Designing a minibinder for a Bacteroidota lipocalin-like protein

The surface this binder covers is mostly a stretch of beta strands, edged by loops, on a lipocalin-like domain-containing protein from Bacteroidota. The 92-residue binder lays a short strand alongside one of the target's and rests its first and third helices across the sheet. Every structure and outcome here is computed, with nothing measured in a laboratory.

Target sequence: MKTLLAGFAVAIAALACTNGSAEQSTTTPALVGTWQLQRGTLIEKGDTTVTDYTKKVSFIKIINDTHFAFMQHDLNKGADSTAVFVAGGGRYELNGNQYTEHLEYCNDRQWEGHDFTFTITLKGDTLVQQGVEKIEKAGIDRLNIEQYVRVKP

Starting binder: NADTVKLTDPAEALDVFIEIAEFTGNEDLKELLEEMKDYVEELEDEDDDDEDSEDRLEFVSKSAEYIVRKVLEDGGLDVEEARESFREAVAN

Structure prediction before any mutation:
């Protein structure tokens, strides 16, 4: 099987692009809102991990007309070794279904100053965001797939 | 911390990848992944002494992971050529 994997990878790299993402019309007003992260899938260096964000943590993303912001915290008030607090934000641009974040603020300072472009799929109250996050000097090179539901007022 | 699991079971991994292909509107990718999952199920149902079964399961799982990343990363994977390569590999 190792020979096929190597040959398969070469064939994929040498081939013309397939349009794996249909163009989806997304408008800035449709994207505006507060979004609650449900599931994250990371594909990095041959490993795939799935994270259920509906237990033990809460992660929201707030998008207004010009900016995005996200924050995550553990649901145990930071009381033990499982404590987590994550935050970041910046300006964004939306062109069709191509959503670019200018990550100007982040608690992990290595992420600051990088741009990340994602493909957005909006279906009703569900938002799926997918794209590569690459920061070579930090050793980060991963496909990140995030599923959100809209938080109602 | 959040409940994080590493996907090590090939059938479970393919279920996740099929769901992702559906959410992102990648029908050709979804169909290929479903074909790959059918092959995984055939391998798991085999009750013989095929010493290469675990290697084949690993091959399918890693191939699916690579395909998903390439399709979603830059849209640069020709899914039909990937399907033909997969079919040729499993026939041998």
């Amino acid at each position: 099987m190792k020979t096929l994997l190597a040959g398969f990878a070469v064939a994929i790299a040498a081939l013309a692009c397939t349009n794996g993402s249909a163009e989806q019309s997304t408008t800035t007003p449709a994207l505006v809102g507060t979004w609650q992260l449900q599931r994250g899938t990371l594909i990095e260096k041959g490993d795939t991990t799935v994270t259920d964000y509906t237990k033990k943590v809460s992660f929201i993303k707030i998008i207004n007309d010009t900016h995005f912001a996200f924050m995550q915290h553990d649901l145990n008030k930071g009381a033990d070794s499982t404590a987590v607090f994550v935050a970041g934000g910046g300006r964004y641009e939306l062109n069709g279904n191509q959503y670019t974040e200018h990550l100007e603020y982040c608690n992990d300072r290595q992420w600051e100053g990088h741009d990340f472009t994602f493909t957005i799929t909006l279906k009703g109250d569900t938002l799926v965001q997918q794209g590569v996050e690459k920061i070579e000097k930090a050793g980060i090179d991963r496909l990140n797939i995030e599923q959100y539901v809209r938080v109602k007022p | 911390n959040a409940d994080t699991v590493k996907l090590t079971d090939p059938a479970e991994a393919l279920d996740v990848f099929i769901e992702i292909a559906e959410f992102t509107g990648n029908e050709d990718l979804k169909e290929l992944l479903e074909e790959m999952k059918d092959y995984v199920e055939e391998l798991e149902d085999e009750d013989d002494d095929d010493e290469d079964s675990e290697d084949r399961l690993e091959f399918v799982s890693k191939s699916a992971e690579y395909i998903v990343r390439k399709v979603l990363e830059d849209g640069g994977l020709d899914v039909e050529e990937a399907r033909e390569s997969f079919r040729e590999a499993v026939a041998n």

Each variant changes the binder and is compared with the current lead, initially the starting design.

1. What's the predicted verdict on R to E at position 56 with L to Y at position 72? Favorable: stronger binding. Both lie in the third helix. Position 56 has no steady target contact either way, while Y72 meets target Q130 and L143 as leucine did. Binder F23 trades target Q147 for T121, K123 and T126. These contacts don't reveal which change helps. Both carry forward into the current lead.

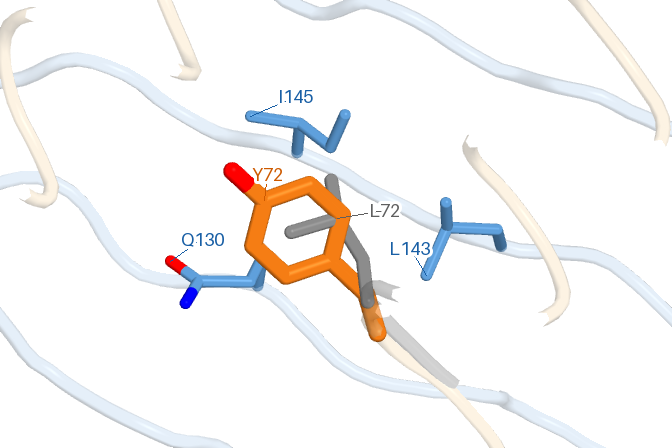
L to Y at position 72 near target Q130, L143 and I145, with the old side chain gray, the new one orange and target residues blue. Here and below, any dashes link polar atoms that lie close in one sampled model; the description keeps to bonds found in a majority of the models.

2. How do D to E at position 3 and E to W at position 65 alter predicted recognition of the target? It worsens. In the binder's strand, E3 keeps the backbone hydrogen bond to target D52 and adds a salt bridge to K56. In the third helix, W65 gives up hydrogen bonds to target T48 and leans on I43, K45 and G46, and the binder shifts. The large ring may suit this turn poorly.

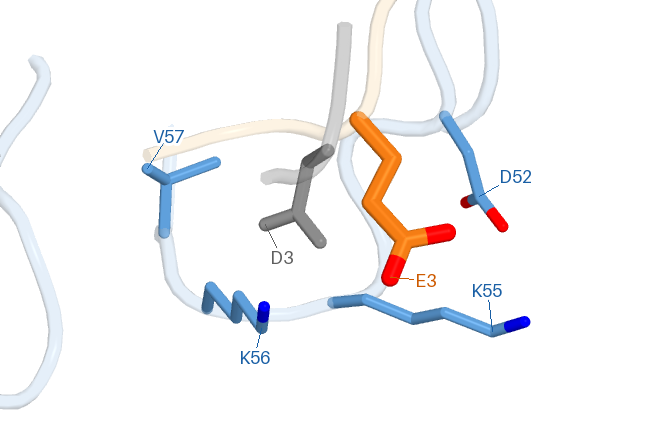
D to E at position 3 near target D52, K55 and K56.

3. Do K to Y at position 6 and L to F at position 7 improve, impair or maintain predicted binding? They likely impair it. At the end of the binder's strand, uncharged Y6 loses the salt bridge to target D47. F7 still touches target T48 but loses its backbone hydrogen bond there and its contact with V50, suggesting looser strand pairing.

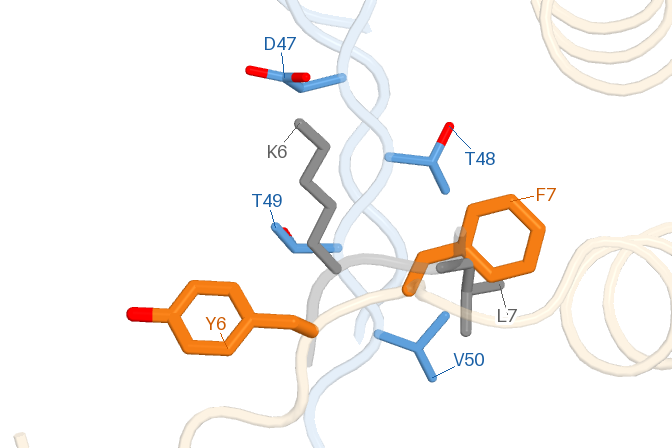
K to Y at position 6 and L to F at position 7 near target D47, T48 and V50.

4. What's the computed verdict on E to Q at position 65 with Y to L at position 72? Indifferent: no real change. Q65 stays against target I43 and hydrogen-bonds to the G46 and D47 backbone instead of T48. L72 keeps target Q130 and L143. Neither the charge at 65 nor the ring at 72 seems essential, and the current lead stays.

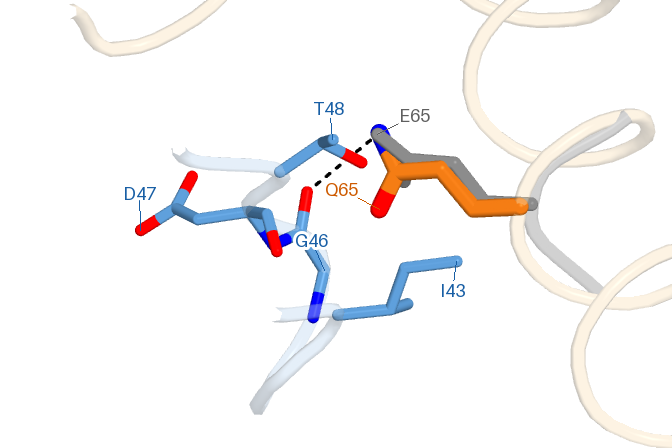
E to Q at position 65 near target I43, G46, D47 and T48.

5. How do T to V at position 24 and V to L at position 68 alter modelled recognition? It improves. In the first helix, threonine only grazes the sheet, whereas similarly sized but nonpolar V24 settles against target T121 and V128. In the third helix, the longer L68 meets target L143 instead of I43. Better hydrophobic fit plausibly explains the joint gain. Both changes enter the current lead, where binder E65 now hydrogen-bonds to the target's K45 and G46 backbone.

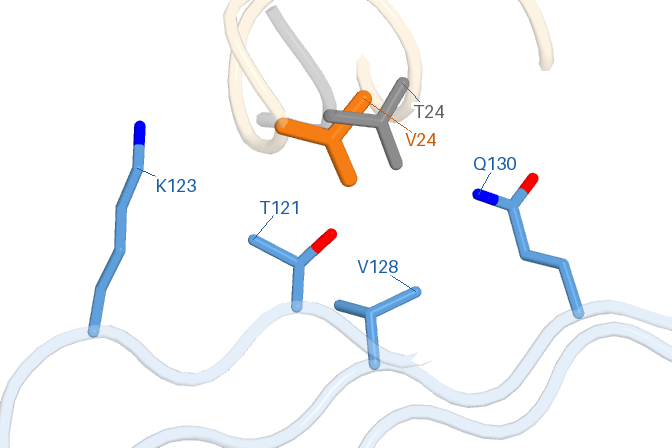
T to V at position 24 near target T121, V128 and Q130.

6. Are E to F at position 65 and L to F at position 68 expected to improve, impair or maintain binding? They likely impair it greatly. F65 cannot make glutamate's hydrogen bonds to the target's K45 and G46 backbone. F68 reaches target I43 and I145 as well as L143, but the binder moves and its V24 leaves target V128. The rings may be too bulky together.

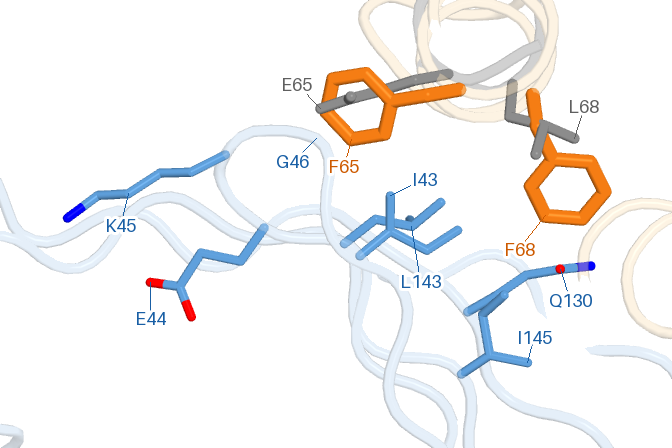
E to F at position 65 and L to F at position 68 near target I43, G46 and L143, with the old binder overlaid on the new pose.

7. What's the modelled verdict on I to E at position 20 with E to L at position 73? Unfavorable: weaker binding. E20, in the first helix, gains a salt bridge to target R39 but places a charge against nonpolar I145, which may cost more than the bridge returns. L73, in the third helix, touches target V132 as glutamate did.

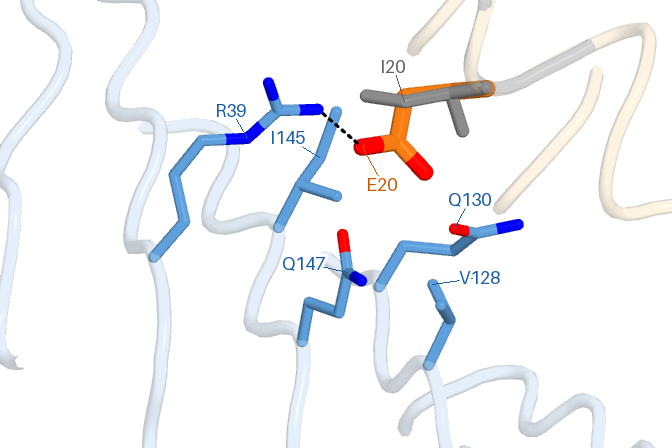
I to E at position 20 near target R39 and I145, with the old binder overlaid on the new pose.

8. How do D to E at position 3 and E to W at position 65 alter predicted recognition in the current lead? It worsens sharply. E3 keeps its backbone bond to target D52 but exchanges the K56 salt bridge for contact with K55. W65 loses the hydrogen bonds to the target's turn. Nearby, binder L68 leaves target L143 and binder R69 loses its bond to the D141 backbone, so the ring may be unseating the helix.

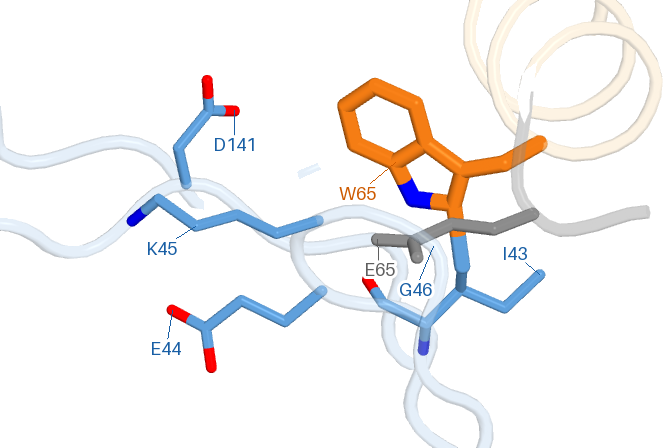
E to W at position 65 near target I43, K45, G46 and D141.

9. Do A to P at position 2 and E to W at position 65 improve, impair or maintain computed binding? They likely impair it greatly. Just before the binder's strand, P2 loses alanine's contact with target V57, and neighboring D3 loses its salt bridge to target K56. W65 again forfeits the hydrogen bonds, the binder repositions, and its L68 leaves target L143. Tryptophan is the recurring suspect, although it is never tested alone.

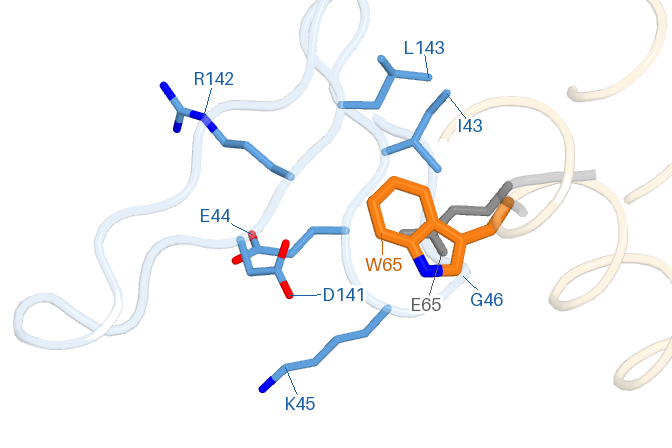
E to W at position 65 near target I43, G46 and L143.

10. What's the predicted verdict on F to W at position 17 with I to V at position 20? Strongly unfavorable: much weaker binding. W17, in the first helix, keeps target I43 and T48, hydrogen-bonds to T48 and spreads to T41, L143 and I145. The smaller V20 still touches target I145. However, binder V24, L68 and R69 lose target V128, L143 and V132 respectively, so tryptophan may gain contacts at its neighbors' expense.

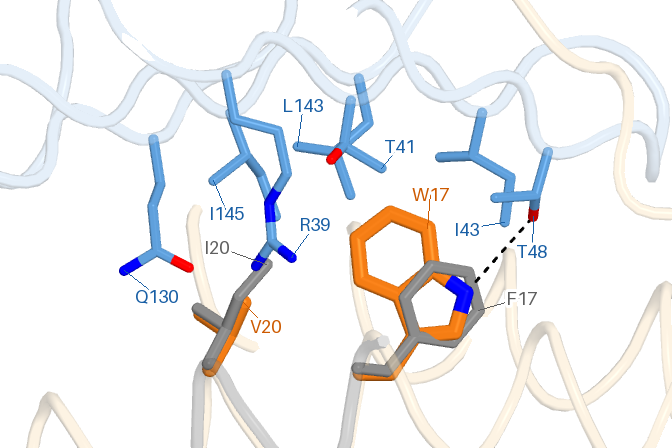
F to W at position 17 and I to V at position 20 near target I43, T48 and I145.

11. How do E to K at position 58 and K to L at position 62 alter modelled recognition? It is essentially unchanged. In the third helix, position 58 goes from no steady contact to a hydrogen bond with the target's K45 backbone. L62 rests against target K45 and G46, which lysine only brushed. These peripheral contacts seem to add little, and neither change is kept.

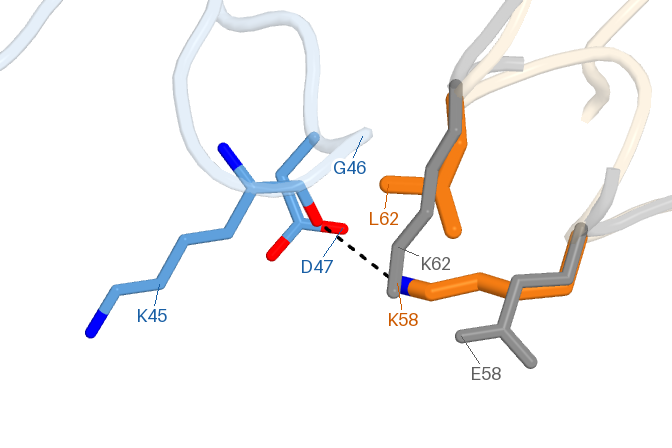
E to K at position 58 and K to L at position 62 near target K45 and G46.

12. Are A to E at position 13 and I to M at position 20 predicted to improve, impair or maintain binding? They likely impair it. In the first helix, E13 adds a hydrogen bond to target T48, which alanine simply touched. M20 keeps target I145 and reaches V128, while binder V24 loses V128. Flexible methionine may fit less well than branched isoleucine, though E13 could also be responsible.

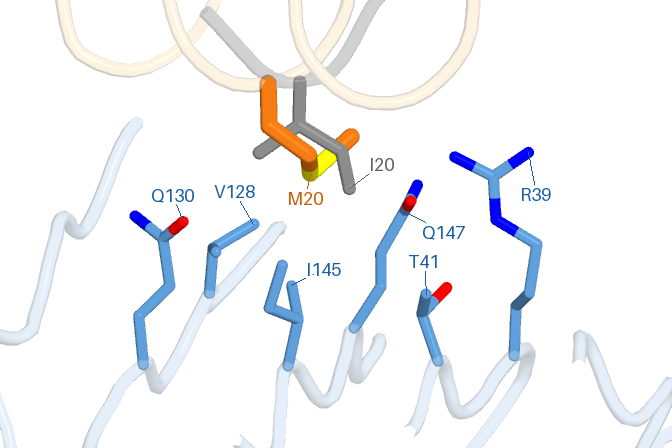
I to M at position 20 near target V128 and I145.

13. What's the computed verdict on V to Q at position 24 with Y to K at position 72? Indifferent: no real change. Q24 swaps contact with target T121 and V128 for a hydrogen bond to Q130. K72 loses tyrosine's contacts with target T119 and Q130. The new bond may compensate, but the contacts don't settle why so little changes. The current lead stays.

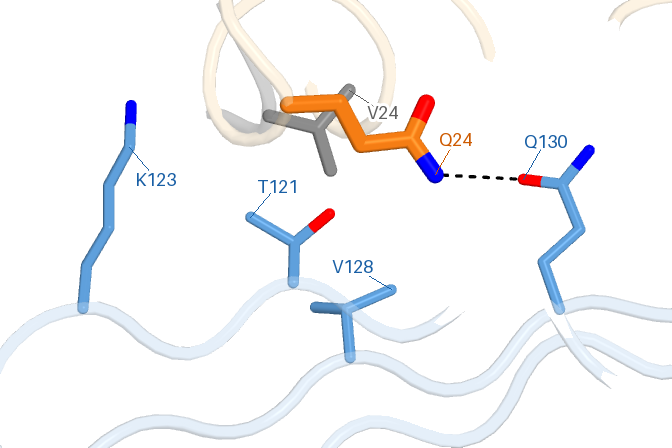
V to Q at position 24 near target T121, V128 and Q130.

14. How do L to A at position 68 and Y to G at position 72 alter predicted recognition? It worsens sharply. A68 scarcely reaches target L143, and G72 replaces tyrosine's contacts with a backbone hydrogen bond to target T119. The binder shifts, and its E65 loses the bond to the target's K45 backbone. Trimming both side chains probably leaves a gap, and glycine may also destabilize the helix.

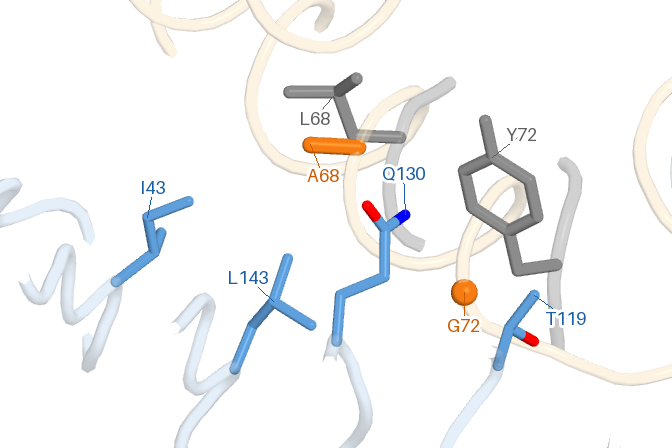
L to A at position 68 and Y to G at position 72 near target T119, Q130 and L143, with the old binder overlaid on the new pose.

15. Do K to R at position 6 and F to M at position 17 improve, impair or maintain modelled binding? They likely maintain it. R6 loses contact with target T49 but preserves the positive charge and the D47 salt bridge. M17 leaves target T48 yet still covers I43, which may be enough. Neither change is kept.

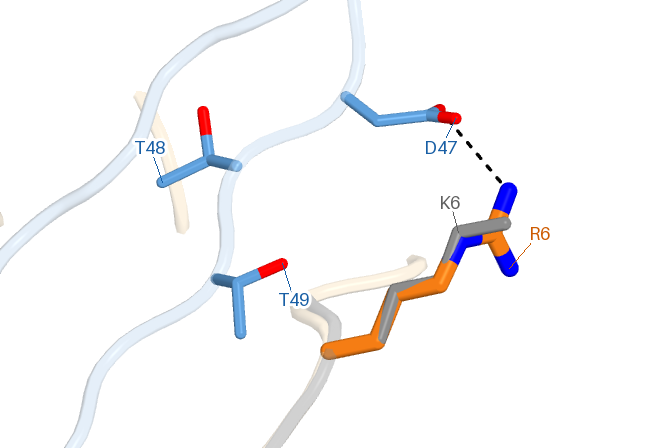
K to R at position 6 near target D47 and T49.

16. What's the predicted verdict on N to H at position 1 with F to K at position 17? Indifferent: no real change. The binder's tip, previously in only glancing contact, gains a backbone hydrogen bond to target T82. K17 keeps target I43 and T48 and hydrogen-bonds to T48, its long carbon chain perhaps standing in for the ring. The current lead stays.

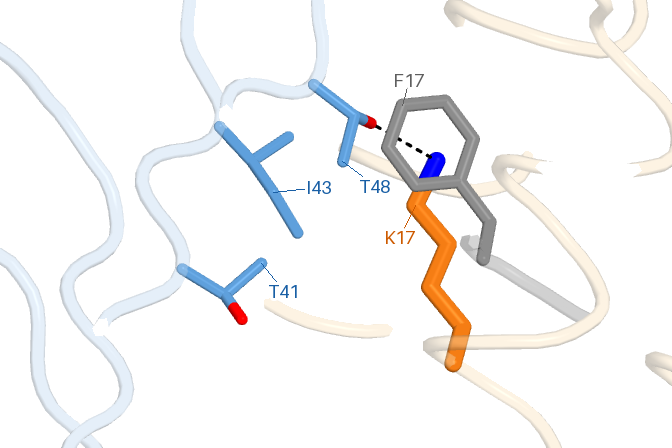
F to K at position 17 near target I43 and T48.

The best design overall is variant 5, which carries T to V at position 24, R to E at position 56, V to L at position 68 and L to Y at position 72. It is predicted to bind far better than the starting design, with a confidently modelled interface.

Final binder: NADTVKLTDPAEALDVFIEIAEFVGNEDLKELLEEMKDYVEELEDEDDDDEDSEDELEFVSKSAEYILRKVYEDGGLDVEEARESFREAVAN

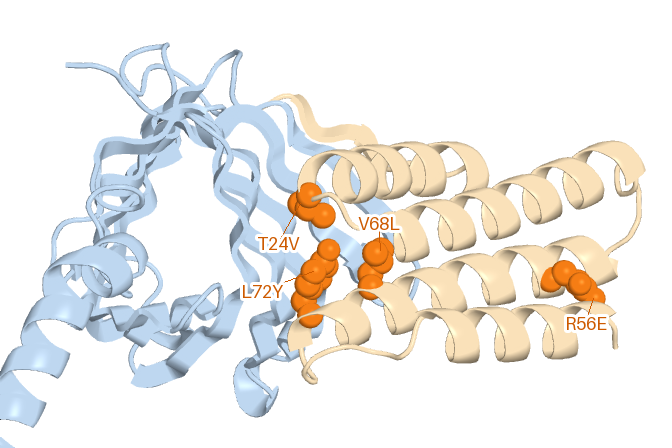
The final complex, with the target pale blue, the binder pale orange and side chains that differ from the start as orange spheres.

What does this target want from a binder? Because changes came in pairs, preferences at single positions are inferences. The predictions favor backbone pairing of binder positions 3, 5 and 7 with target D52, V50 and T48, with leucine at 7 and a positive side chain at 6 facing D47. Across the sheet, they favor medium-sized nonpolar residues: isoleucine at 20 against target I145, leucine at 68 against L143, and valine at 24 against T121 and V128, although glutamine is tolerated at 24. Position 65 suits glutamate or glutamine, which can hydrogen-bond to the target's turn around G46. The best design also keeps salt bridges from binder D3, E19 and R69 to target K56, R39 and D141.

Position 17 accepts phenylalanine, methionine or lysine, and position 72 accepts tyrosine, leucine or lysine. The predictions argue against aromatic rings at 65, tryptophan at 17, paired rings at 6 and 7, the tested replacements for isoleucine at 20, and shrinking 68 and 72 together. They favor side chains that fit without displacing their neighbors over ones that simply touch more of the target.